A binder for this site on RecX, a regulatory protein from Spiribacter, faced a mixed chemical problem. The helices and loops there set charged side chains, which need water or polar partners, beside hydrophobic ones that favor burial.

Target sequence: MADAPEESSPEAIRECCIRLLARREHSRLELQRKLEAREFPRAAIPAVLDALTEENLLSDQRFAEMFARTRCENGQGPMKIRADLQARGIDSAEIDRSLELVDDTWLDYCRAAWRRRFGVAPADRRDWSRQARFLAGRGFSAELVRRVLDETANEADNTDI

Starting nanobody, numbered sequentially rather than by an antibody scheme: QVQLQQSGGGLVQAGGSLRLSCAASGRTSSLSVMGWFRQAPGKEREFVGGIGLGTGIITYADSVRGRFTISRDDAKATVYLQMNSLKPEDTAVYYCATSFPGVDILEEGRYPIWGQGTQVTVSS

Modelled complex:
Amino acid sequence: MADAPEESSPEAIRECCIRLLARREHSRLELQRKLEAREFPRAAIPAVLDALTEENLLSDQRFAEMFARTRCENGQGPMKIRADLQARGIDSAEIDRSLELVDDTWLDYCRAAWRRRFGVAPADRRDWSRQARFLAGRGFSAELVRRVLDETANEADNTDI
Amino acid sequence: QVQLQQSGGGLVQAGGSLRLSCAASGRTSSLSVMGWFRQAPGKEREFVGGIGLGTGIITYADSVRGRFTISRDDAKATVYLQMNSLKPEDTAVYYCATSFPGVDILEEGRYPIWGQGTQVTVSS
């Protein structure tokens, strides 16, 4: 009666998932990878993840929306956020939707990232390129980067102080 | 910008009850977790309990399970800690903390936003 493998049962898989989800949101793919790393049977995993999704304990939509908001508030641009969500198994339609649902415009997020790291208009062309490379590395498009850096230069030129 | 305001706390006899509140203000719509921590004099801060704001899953430390209850009022952006059957060992400064997605509810050092703390003293 007590000889069933406790670590291989669907109940054991589900309990592991609940502990992981209790700590934070996960994408389906992220959770699948953690279960495989714990050596749960791959054939038993999909049914458990499907059940958790039906119960709304696991939600790629909720994960992607919250992920995008966190990353843009931490100064990451849309190109990097897209790549990171793709790596976590979120499909293109949900990524697009998540990037559109952030609280501010991407220009505003780019401007905030610039202010946090630099806060001072580029001193010359070499400094402009250095600042631009940082913002591009954060995942902001060349157009957004150019708009932010050009407006900081214009504001510096217009300051009488 | 998210700020946490704590209320409740105070002195109570052993076996008594207290209710702590933690109200969030500012951009609260993207908060993913609310955690309760406590620090007794001369000890390290420890996890008490927390709630995943998306999943609704509530986690308690073993030392308080069955005695403490976490609840929330989303309209007020407030999370409550109902503390029943209080023991002198529960005497501590209690803190609430919150974070955006990606922070593990148990990882104290990863929470960027903390309440000011409230003293709970349980006399024997």

All structures and binding effects described here were computed, not measured in a laboratory. Each mutant was built on the baseline, the best design so far, and its swaps were carried forward only if it scored above that design.

## Mutant 1

The swaps were F to A at position 100 and V to L at position 103, both in CDR3. F100 had rested against target T70, while V103 had grazed target R23 and R24. Computed binding went down. No reliable pose emerged, perhaps because alanine could not replace the ring's packing.

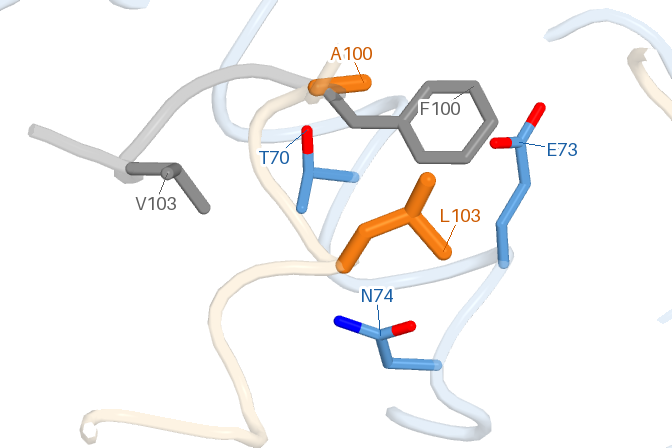
Positions 100 (F to A) and 103 (V to L) are overlaid on the baseline pose near target T70, E73 and N74, with old side chains gray, new ones orange and target residues blue. Each close-up shows one of several predicted models, with close polar atoms joined by dashes; the text counts only contacts that most of the models share.

## Mutant 2

S to A at position 32 in CDR1 came with L to S at position 106 in CDR3. S32 had brushed target M66, and L106 had leaned on target R23. The predicted loss was large, and the binder's placement became uncertain. Serine may have been too small to cover the arginine's hydrocarbon stem.

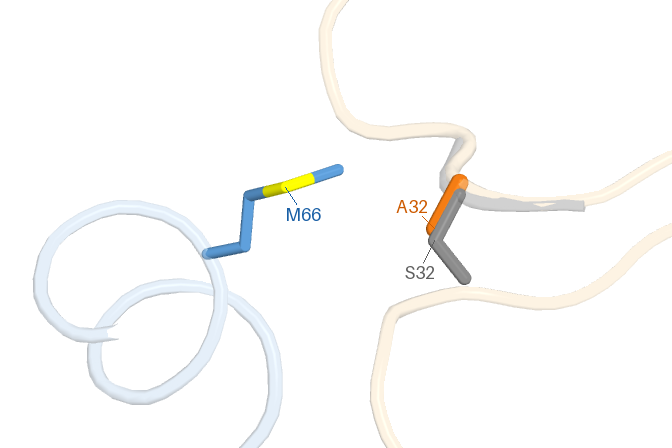
S to A at position 32 is overlaid on the baseline pose beside target M66.

## Mutant 3

This mutant carried S to E at position 29 in CDR1 and D to A at position 104 in CDR3. S29 had scarcely reached target D103, whereas binder D104 had formed a salt bridge with target R23. It was predicted to bind far worse. No dependable pose was found, but alanine could not have preserved the charge pair, a plausible cost.

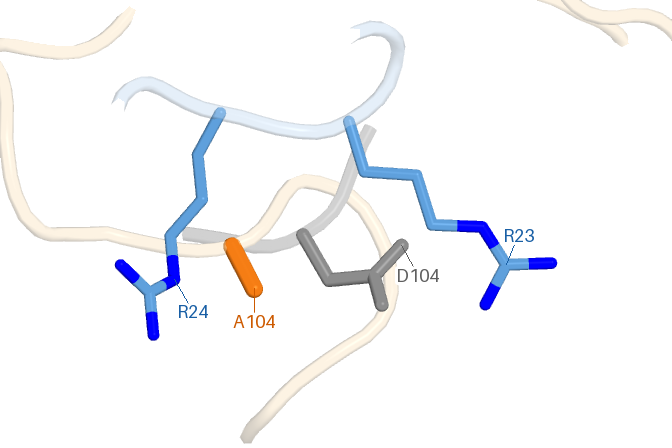
D to A at position 104 appears with target R23 and R24.

## Mutant 4

R to H at position 27 in CDR1 accompanied I to D at position 105 in CDR3. R27 had paired with the target's D104, while I105 had packed against target R23 and shared a backbone-to-backbone hydrogen bond with it. Computed binding fell sharply, leaving no clear pose. Losing either the charge pair or the hydrophobic packing could have been responsible.

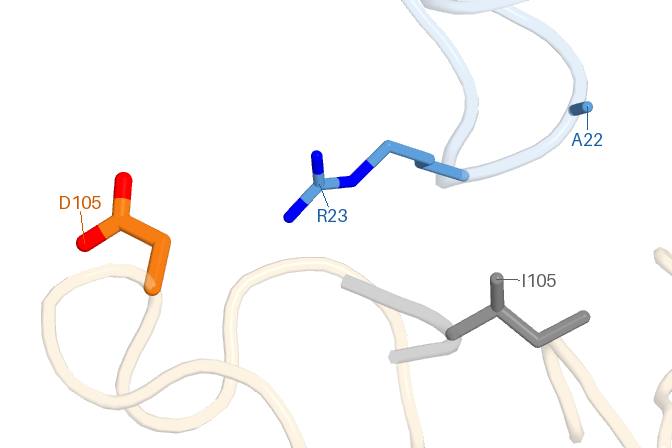
I to D at position 105 is superimposed on the baseline pose near target A22 and R23.

## Mutant 5

T to S at position 55 in CDR2 was paired with I to Y at position 105. T55 had skimmed target L21, E25, L57 and R62, and I105 had held target R23. The mutant scored below the baseline. Its contacts were uncertain, though tyrosine may have fitted poorly in isoleucine's place.

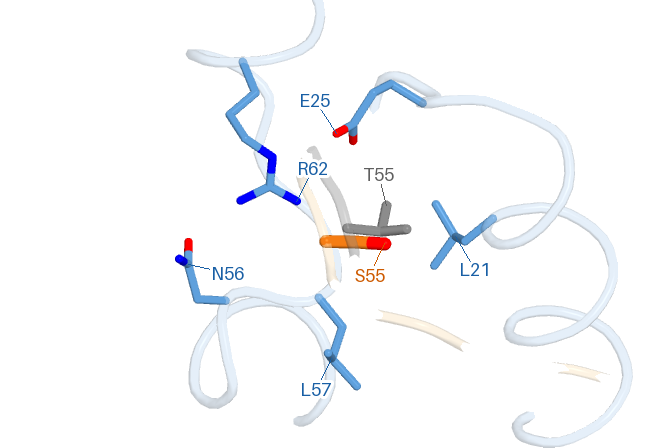
T to S at position 55 is shown among target L21, E25, L57 and R62.

## Mutant 6

Here T to F at position 55 joined P to S at position 101 in CDR3. T55 had made only glancing contacts, while P101 had nestled against target M66 and T70, its backbone hydrogen-bonding to the latter. The pair was predicted to be strongly deleterious. Without a trustworthy pose, crowding by phenylalanine and a loosened CDR3 both remained possible causes.

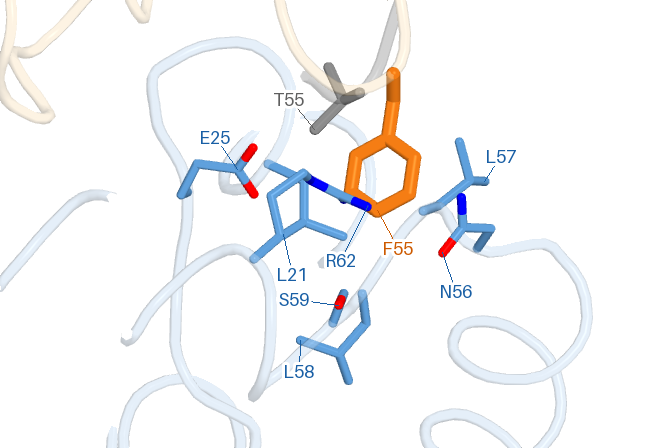
T to F at position 55 is overlaid on the baseline pose near target L21, E25, L57 and R62.

## Mutant 7

The swaps were R to K at position 27 and L to W at position 106, whose old residues had contacted target D104 and R23, respectively. Computed binding dropped steeply, and the pose was unresolved. Since lysine kept the charge, tryptophan's bulk seemed the likelier cause.

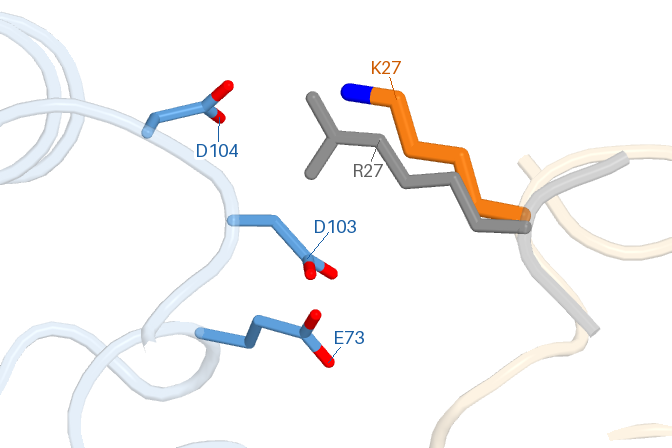
R to K at position 27 is laid onto the baseline pose near target E73, D103 and D104.

## Mutant 8

G to M at position 52 in CDR2 came with P to V at position 101. G52 had lacked a steady partner, and P101 had lain against target M66 and T70. The predicted gain was large, making this the new baseline.

M52 packed against target A22 and R24, V101 met target R69, T70 and E73, and binder T55 settled onto target L57. Broader nonpolar packing probably helped, although neither swap could be credited alone.

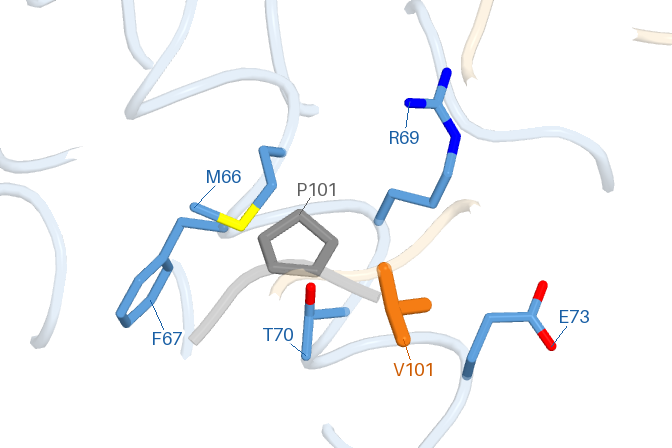
P to V at position 101 appears with target M66, R69, T70 and E73.

## Mutant 9

CDR3 received G to D at position 102 and I to F at position 105. Their backbones had hydrogen-bonded to target T70 and R23, respectively. The mutant scored far below the baseline and had no convincing pose. The loop may have needed glycine's flexibility, or lacked room for a ring at 105.

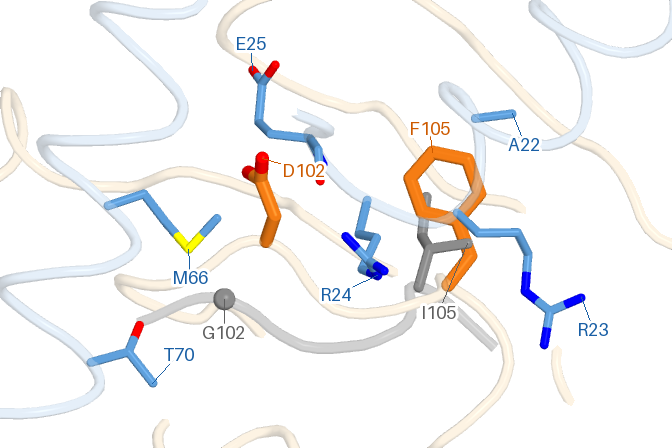
Positions 102 (G to D) and 105 (I to F) are overlaid on the baseline pose near target R23, R24, M66 and T70.

## Mutant 10

S to R at position 30 in CDR1 accompanied F to R at position 100. In the baseline, S30 had grazed target R69 and F100 had rested on target E73. Computed binding went up, and both swaps were kept.

Both new arginines hydrogen-bonded through their backbones to target R69. R30 also packed against it and bonded to the backbone of target L101, while R100 formed a salt bridge with target D103. These contacts apparently outweighed repulsion from the positive R69.

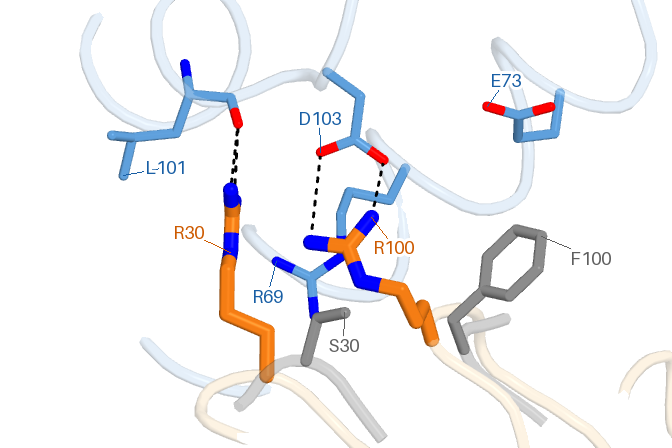
Positions 30 (S to R) and 100 (F to R) are shown with target R69, E73, L101 and D103.

## Mutant 11

This mutant combined D to Y at position 104 with I to D at position 105. Both old residues had gripped target R23, through a salt bridge, a backbone bond and packing. It was predicted to bind much worse. Y104 lay against target R24, D105 found no steady partner, and binder L106 left R23. New packing by binder R30 and M52 apparently could not compensate.

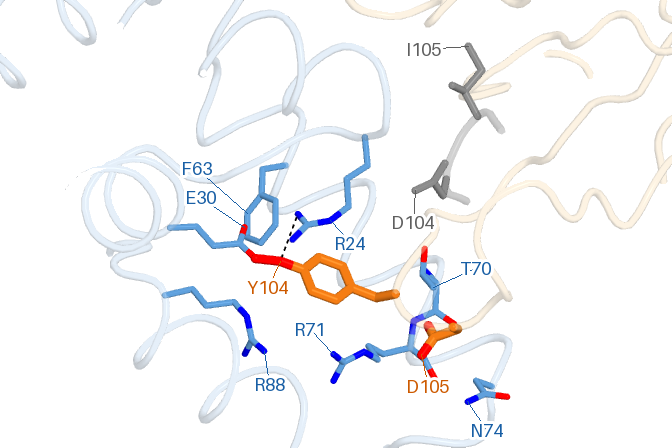
Positions 104 (D to Y) and 105 (I to D) appear near target R24, F63 and T70, with the old binder laid onto the new pose.

## Mutant 12

I to M at position 105 and L to D at position 106 replaced two side chains that had pressed against target R23. The result was a predicted loss. M105 kept only the backbone bond, binder D106 and E107 formed salt bridges with R23, and binder I57 lost target I18. The added charge pairs seemed worth less than the lost packing.

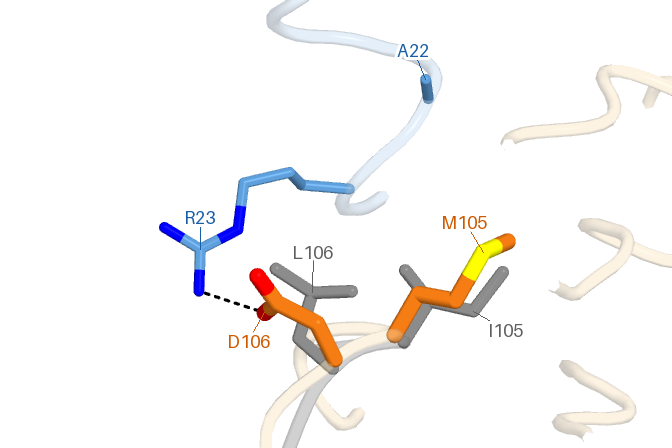
Positions 105 (I to M) and 106 (L to D) are shown beside target A22 and R23.

## Mutant 13

V to P at position 101 came with V to H at position 103. V101 had spanned target R69, T70 and E73, while V103 had brushed target R23 and R24. Computed binding went far down. P101 retained only T70, H103 remained peripheral, and binder S32 lost its packing against target M66. Reduced coverage of that helix was a likely cause, though histidine may have contributed.

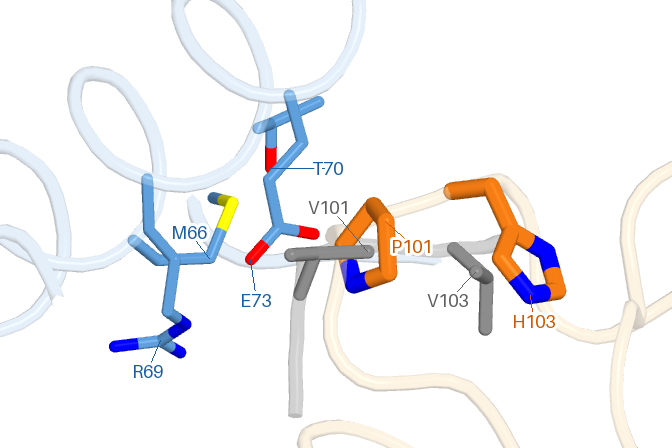
Positions 101 (V to P) and 103 (V to H) appear with target M66, R69, T70 and E73.

## Mutant 14

The swaps were S to I at position 32, which had sat against target M66, and I to D at position 105, which had held target R23. A large predicted loss followed, with no reliable pose. Aspartate at 105 had now fared badly with three different partners, suggesting that it was itself harmful.

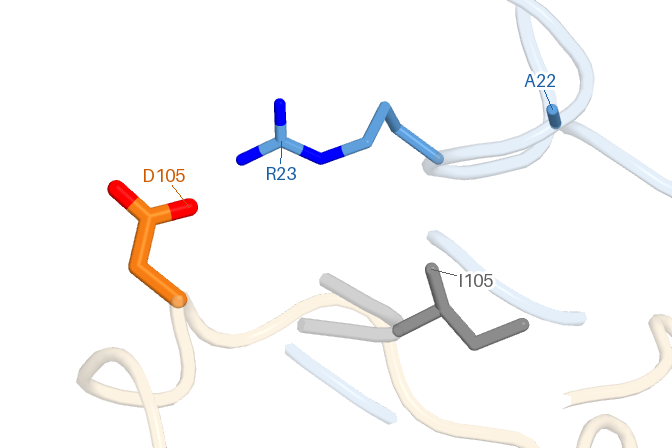
I to D at position 105 is overlaid on the baseline pose beside target A22 and R23.

## Mutant 15

V to A at position 33 in CDR1 joined T to S at position 55. V33 had made no steady target contact, and T55 had leaned on target L57. The pair was predicted to be beneficial and entered the baseline.

S55 still met L57, A33 had no stable partner, and binder D104 lost its packing against target R23 but kept the salt bridge. These contacts did not explain the gain. The result did suggest that tyrosine, rather than serine, had hurt mutant 5.

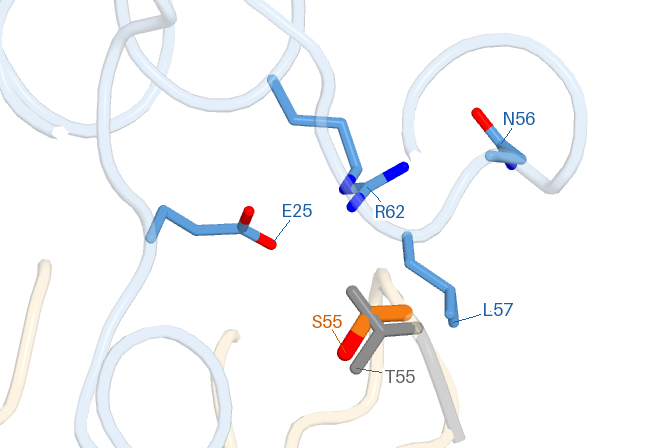
T to S at position 55 is shown with target E25, N56, L57 and R62.

## Mutant 16

R to F at position 30 was paired with G to S at position 54 in CDR2. R30 had hydrogen-bonded to target R69 and L101, while G54 had skimmed target E25, N56 and R62. The mutant scored far below the baseline. Both new residues made only faint contacts, and binder I57 lost target I18. Losing R30's hydrogen bonds probably mattered.

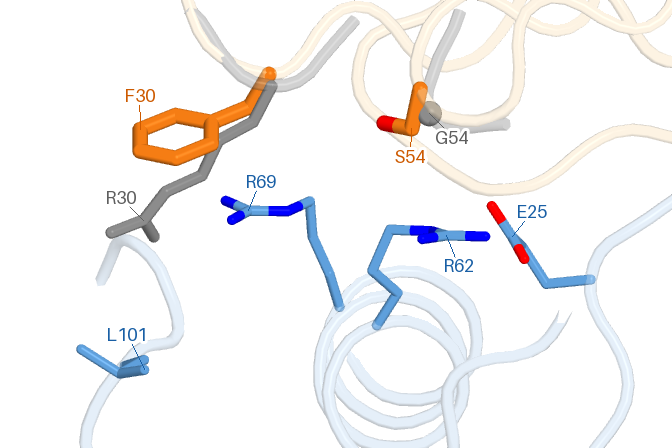
Positions 30 (R to F) and 54 (G to S) appear with target E25, R62, R69 and L101.

## What the predictions favored

Mutant 15, which included the swaps of mutants 8 and 10, was the best design. It had a confidently modelled interface and was predicted to bind far better than the start.

Final sequence: QVQLQQSGGGLVQAGGSLRLSCAASGRTSRLSAMGWFRQAPGKEREFVGGIMLGSGIITYADSVRGRFTISRDDAKATVYLQMNSLKPEDTAVYYCATSRVGVDILEEGRYPIWGQGTQVTVSS

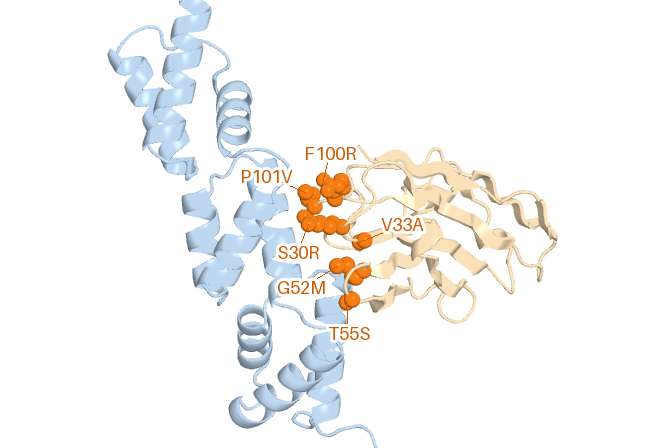
The final complex shows the target in pale blue and the binder in pale orange, with side chains changed from the start as orange spheres.

Around target R23, the predictions favored an acidic residue at binder position 104, followed by aliphatic I105 and L106, with the backbone hydrogen bond at 105 intact. Nearby, they favored hydrophobic M52 and I57 against target A22 and its neighbors, and a small residue at 55 against target L57.

Along the target helix from M66 to E73, the preferred binder had serine at 32, valine at 101 and glycine at 102. Long, positive arginines at 30 and 100 reached the target's L101 backbone and D103 side chain, the latter also paired with binder R27.

Because swaps came in pairs, these individual preferences remained inferences. The changes they argued against were aspartate or aromatic rings at 105, polar or very bulky residues at 106, and removal of the acid at 104.